Fitting a minibinder to a STAS/SEC14 domain protein

How can a small protein cover exposed nonpolar surface while accommodating the charges and backbone groups beside it? That is the problem posed by this site on a STAS/SEC14 domain-containing protein from unclassified Candidatus Riflebacteria, where a helix bearing both charged and nonpolar side chains lies next to a strand.

Target sequence: MGVTFEKEDHIVVFTLAGINTVEQADEAFREAFGSPDDDRVYSVLVDARLSLRHRDLSEVSVVAELLTTYRKRIGNKCALVMDEKRPKSLELERRLAGFSLREKIEFALFYDIASAKDWIEELSDA

Starting binder: RRELVIFPNEYIDSPNDDNVPVIEVDLETGDPTISYESESVSEEFKEKVRKLAEEAVDLVKAGNYRELRRRFAIFYRYR

The two are predicted to dock like this:
């Protein structure tokens, strides 16, 4: 599958691999956060290092709507882990920054999982 | 290296807007870099963006990230 997830303590890690579609992301997101049996709050980590696709603006909007839909199930931090060789996307950063302002979620870019997890676990809530 | 990418709120939702200013702040030094995707921006607009960047930099240097996140659309970069 192009999009999978794993829940670890208080972090949900989504893995985007290969050719992955926004529909696959939508399905994974709804499975991770839509279950009535798990209403815990998770910070989000998106591991896109093995993704072969860029999201266009309409696809980013779909992901943003999913974050809004499940806002109560999502913590205050979302980390994006990218391949360091991939060009930065100011458009993606701009869209996420706008969402951050509206929904009070911090977004950050990393190039490794350990650094992303460390940032999510920092004492920023103090 | 850690940076903040700051987008002025009035332009944050403009799709395909070549005039959207980008303010990048080095979190170690507080030094800003302002860039525009278009070179046709007016001096009046540049003055407005410079003032906003100055306000954002002051908050960064004061460590007031709660107010920064309240006033600005921001994105973090950790390299």

All structures and effects on binding here are computed, not measured. Each round applies substitutions to the working design, the best so far, and is compared with it. Substitutions are always in the 79-residue binder; residues numbered above 79 belong to the target.

1. Asn9Lys/Tyr76Pro gives a better predicted binder. Lys9 touches target Leu101, as the asparagine did. In the binder strand that pairs with the target's, Pro76 gives up tyrosine's hydrogen bonds to Glu106 and the Phe107 backbone, but keeps the Ala108 contact and the backbone bond to Leu109. Proline's rigidity may compensate, though neither substitution is tested alone. Both enter the working design.

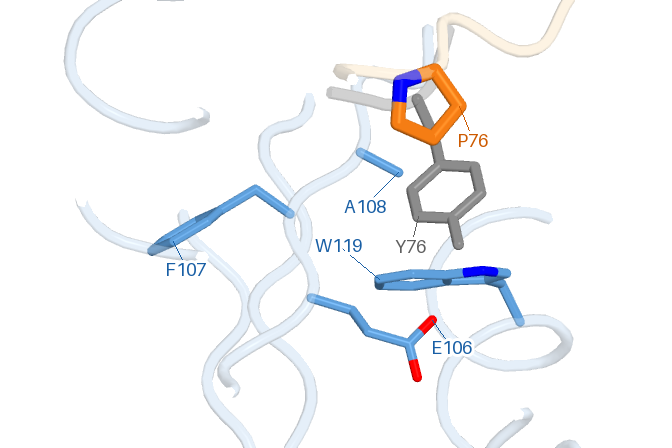
Tyr76Pro beside target Glu106, Phe107 and Ala108, with the old side chain gray, the new one orange and target residues blue. Only one of the repeated predictions is pictured each time, with dashes for its possible hydrogen bonds; some don't hold up in repeat predictions, and the text doesn't count them.

2. Arg77Phe/Arg79Val ranks lower. Phe77 still lies against target Lys88 and Leu109, but cannot reproduce arginine's salt bridge to Glu93. At the binder's terminus, Val79 spreads over Leu109, Phe110 and Tyr111. The added nonpolar contact may not repay the lost charge pair, and both arginines stay.

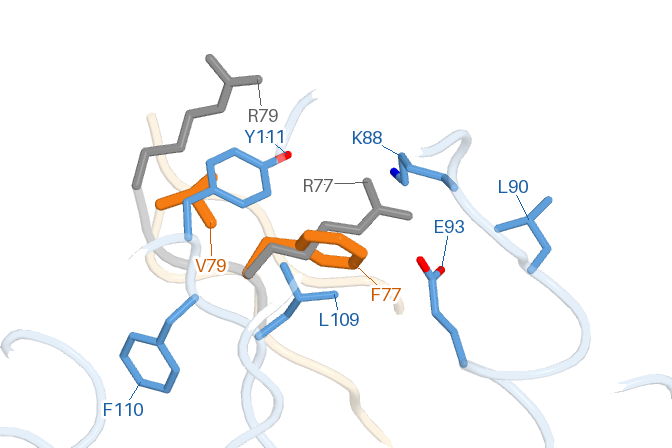
Arg77Phe/Arg79Val near target Lys88, Glu93, Leu109 and Tyr111.

3. With Arg77Tyr/Tyr78Leu, the modelled interaction gets weaker. Tyr77 offers target Glu93 a hydrogen bond in place of the salt bridge. Leu78 keeps tyrosine's partners, Ala108, Phe110 and Trp119, while binder Arg79 leaves Tyr111. Either the missing charge or the missing ring at 78 could be responsible, and neither substitution is kept.

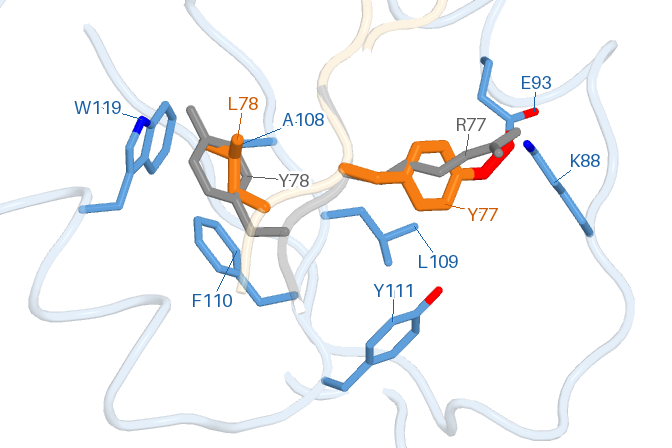
Arg77Tyr/Tyr78Leu with target Glu93, Ala108, Phe110 and Trp119.

4. Ile12Leu/Val20Gln/Phe75Ile ranks higher. In the binder's first helix, Leu12 loses a backbone hydrogen bond to target Arg94 but reaches Ala97 and Leu101, while Gln20 hydrogen bonds to Arg94 from a loop. Ile75 trades contact with Glu93 and Ala108 for Ala97, remaining against Leu96 and Phe107. Polar and nonpolar groups seem better matched, and all three substitutions carry forward.

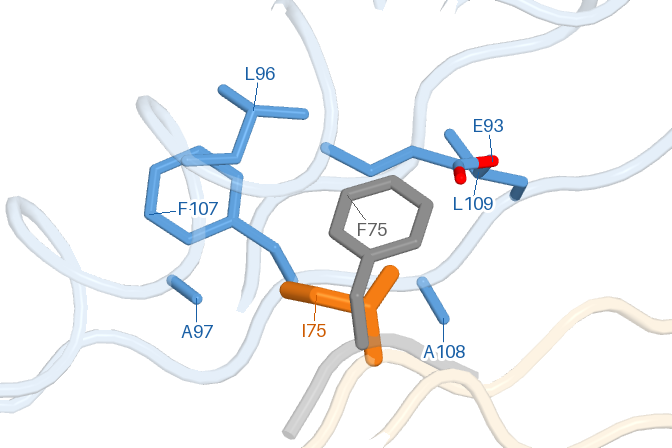
Phe75Ile among target Glu93, Leu96, Ala97 and Phe107.

5. Ala73Leu/Arg77Lys makes a far poorer predicted binder. Leu73 extends beyond target Leu101 to Ala97 and Ser100, and binder Leu12 loses touch with Arg94. Lys77 preserves the Glu93 salt bridge but exchanges Lys88 for Tyr111. Leucine may be too bulky here, or lysine may be a poor stand-in for arginine's broad, flat tip. The pair is discarded.

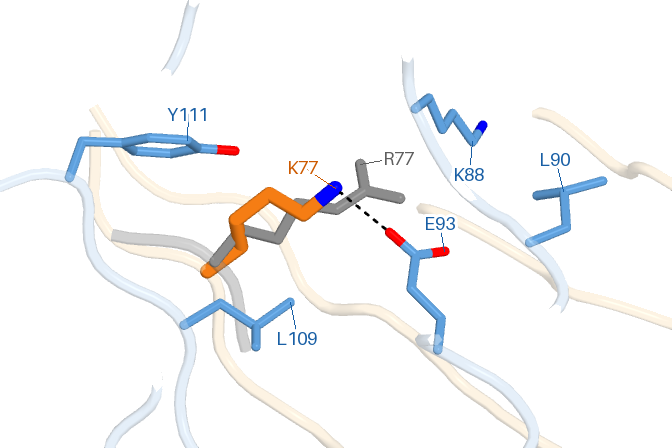
Arg77Lys alongside target Lys88, Glu93 and Tyr111.

6. Phe7Lys/Pro76Thr ranks far lower. From the binder's first strand, Phe7 covers Glu93, Arg94 and Ala97 on the target helix; lysine retains only Arg94 and brings like charges together. Thr76 keeps the backbone bond to Leu109 but loses Ala108. Lost packing and repulsion plausibly both contribute, and the working design stands.

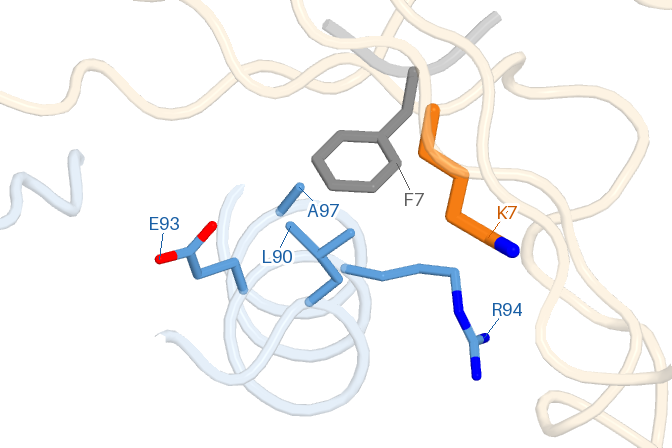
Phe7Lys facing target Glu93, Arg94 and Ala97.

7. Leu12Tyr/Ser35Tyr/Arg77Trp weakens the modelled interaction. Tyr12 loses target Gly98, while Tyr35 rests on Leu90 and hydrogen bonds to Lys88. Trp77 reaches Met82 and Tyr111 but forfeits the Glu93 salt bridge. That loss, or the bulk of the rings, may outweigh the new contacts. None is retained.

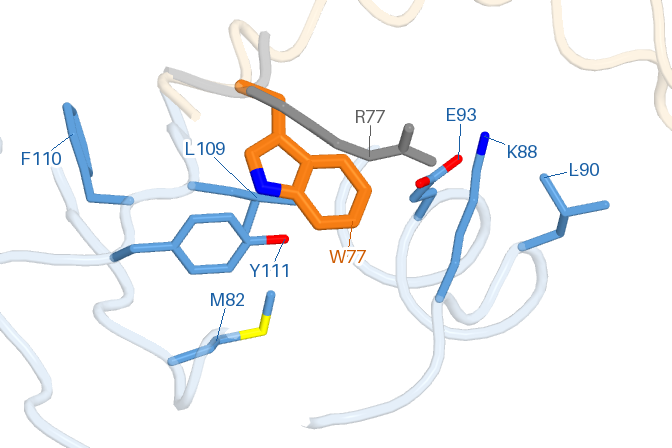
Arg77Trp amid target Met82, Lys88, Glu93 and Tyr111.

8. Glu37Leu/Ala73Val yields a far better predicted binder. The loop residue Glu37 forms a salt bridge with target Arg94, but also sits near the negative Glu91. Leucine removes that repulsion and lies across Leu90, Glu91 and Arg94; even charged side chains offer nonpolar stems. Val73 adds Ala97 to its Leu101 contact, and its branched shape generally suits a strand. Both join the working design, their separate contributions unknown.

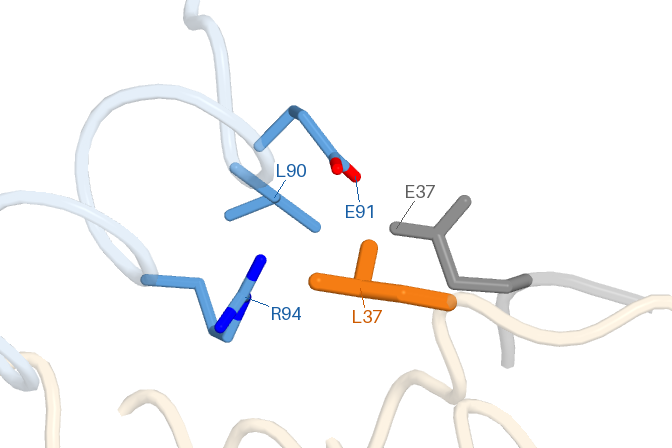
Glu37Leu against target Leu90, Glu91 and Arg94.

9. Asp13Phe/Ser35Glu ranks lower and is set aside. Both original residues only graze the target. Phe13 now meets Gly98 and Leu101, and Glu35 meets Leu90, while binder Tyr78 loses Ala108. Placing a carboxylate against a leucine may cost more than the ring gains.

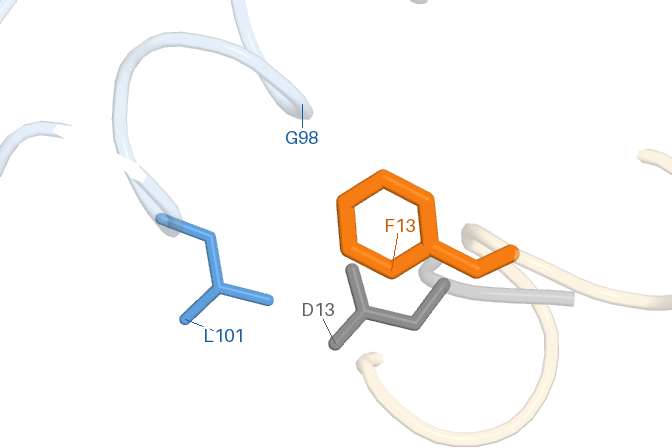
Asp13Phe next to target Gly98 and Leu101.

10. Val22Ser/Ser35Glu produces a poorer predicted binder. Both strand positions skim target Leu90 before and after, and now brush Arg94 too, so the contacts do not explain the result. The working design keeps Val22 and Ser35.

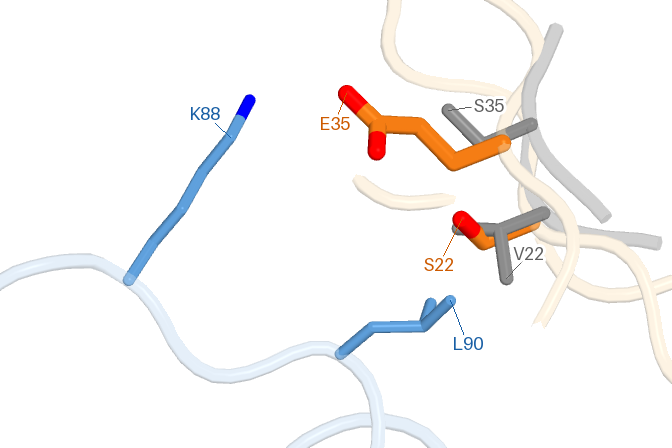
Val22Ser/Ser35Glu near target Lys88 and Leu90.

11. After Phe7Ser/Pro76Trp, the modelled interaction is much weaker. Serine scarcely reaches target Ala97 and gives up the ring's contacts with Glu93 and Arg94. Trp76 holds the Leu109 backbone bond but, despite its size, loses Ala108. No charge is introduced, suggesting that lost packing could also account for round 6. Both substitutions are dropped.

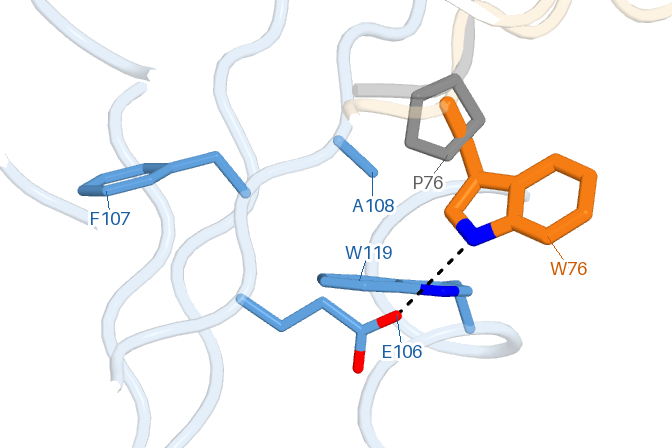
Pro76Trp beside target Phe107, Ala108 and Trp119.

12. Ile75Leu/Arg79Tyr ranks about the same. Leu75 keeps target Leu96 and Phe107, exchanging Ala97 for Glu93, Ala108 and Leu109. Tyr79 settles against Tyr111 and hydrogen bonds to Lys88, which loses its salt bridge to binder Glu24. Gains and losses may cancel, and the working design is unchanged.

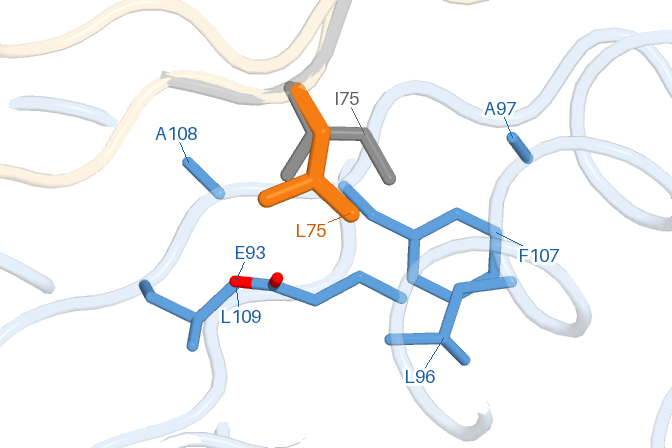
Ile75Leu among target Leu96, Ala97, Phe107 and Leu109.

13. Val5Lys/Asp13Ala is a poorer predicted binder and is not adopted. Where valine hardly reaches target Glu93, Lys5 forms a salt bridge, but it also approaches the positive Lys88. Ala13 makes no lasting contact, and binder Tyr78 loses Ala108. With binder Arg77 already paired to Glu93, another cation may crowd this patch.

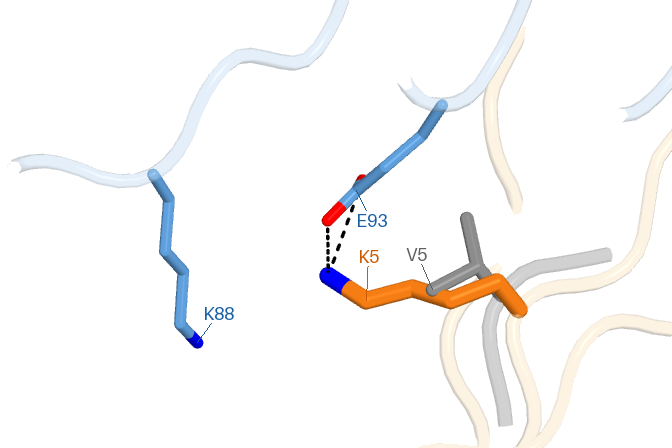
Val5Lys with target Lys88 and Glu93.

14. Arg77Phe/Arg79Glu ranks lower. Phe77 gains target Met82 and Tyr111, and Glu79 also leans on Tyr111, but the Glu93 salt bridge disappears. As in rounds 2, 3 and 7, a ring seems unable to replace that pairing. The arginines remain.

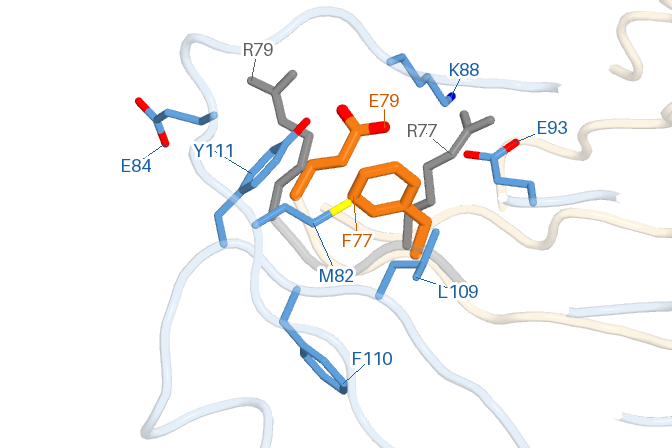
Arg77Phe/Arg79Glu near target Met82, Lys88, Glu93 and Tyr111.

15. Asp13Phe/Asp17Pro/Ser35Glu makes the modelled interaction weaker. Phe13 again covers target Gly98 and Leu101, and loop position 17 has no stable target contact either way. Glu35 gains a salt bridge to Lys88 but still lies against Leu90, while binder Glu24 nears the like-charged Glu93. Adding proline does not rescue the pair from round 9, and the set is discarded.

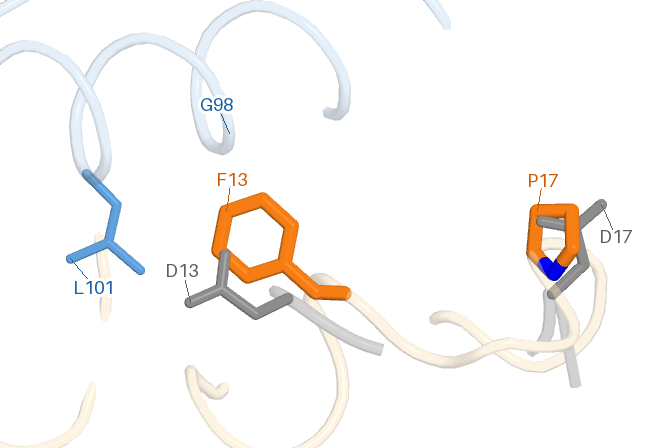
Asp13Phe/Asp17Pro shown with target Gly98 and Leu101.

16. Phe7Arg/Leu12Gln ranks far lower and is rejected. Arg7 keeps only target Ala97, and Gln12 only Leu101, so neither touches Arg94 any longer. These polar replacements probably dismantle a nonpolar cover over the target helix.

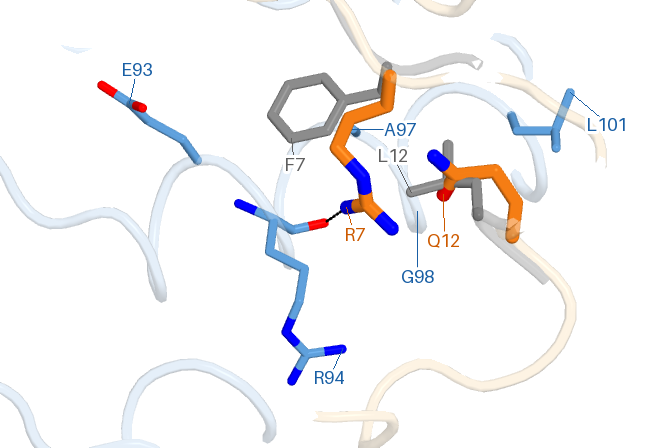
Phe7Arg/Leu12Gln facing target Glu93, Arg94, Ala97 and Leu101.

The best design overall comes from round 8 and is a far better predicted binder than the start, with a confidently modelled interface. It carries Asn9Lys/Ile12Leu/Val20Gln/Glu37Leu/Ala73Val/Phe75Ile/Tyr76Pro.

Final binder: RRELVIFPKEYLDSPNDDNQPVIEVDLETGDPTISYLSESVSEEFKEKVRKLAEEAVDLVKAGNYRELRRRFVIIPRYR

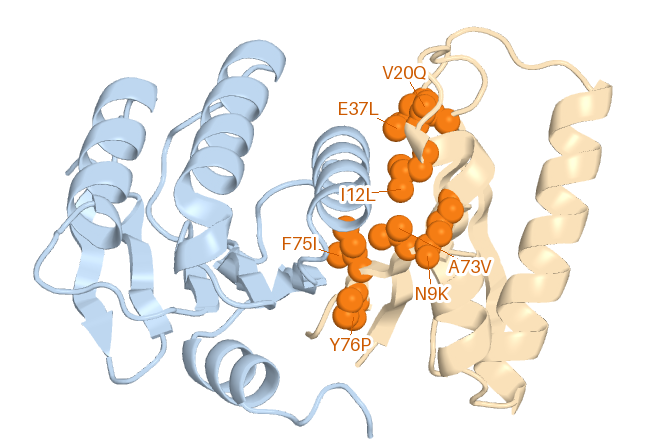
The final complex, with the target pale blue, the binder pale orange and side chains that differ from the start as orange spheres.

What does this target want? Because substitutions come in groups, preferences at single positions are inferences. Along the target helix, the predictions favor nonpolar coverage: binder Phe7 over Glu93, Arg94 and Ala97, Leu12 and a compact Val73 over Ala97 and Leu101, and Leu37 across Leu90, Glu91 and Arg94. A polar Gln20 is accommodated beside Arg94, and an aliphatic residue at 75, isoleucine or perhaps leucine, suits Leu96 and Phe107.

Along the target strand, they favor Pro76 and Tyr78, which both bond to the Leu109 backbone and touch Ala108, with the tyrosine extending to Phe110 and Trp119. Between them, Arg77 pairs with target Glu93.

The predictions disfavor designs with small or charged replacements for Phe7, aromatic residues or lysine at 77, glutamate at 35, or lysine at 5 near target Lys88. Extra contacts alone do not reliably improve predicted binding, especially when they come at the expense of existing packing or the arginine's salt bridge.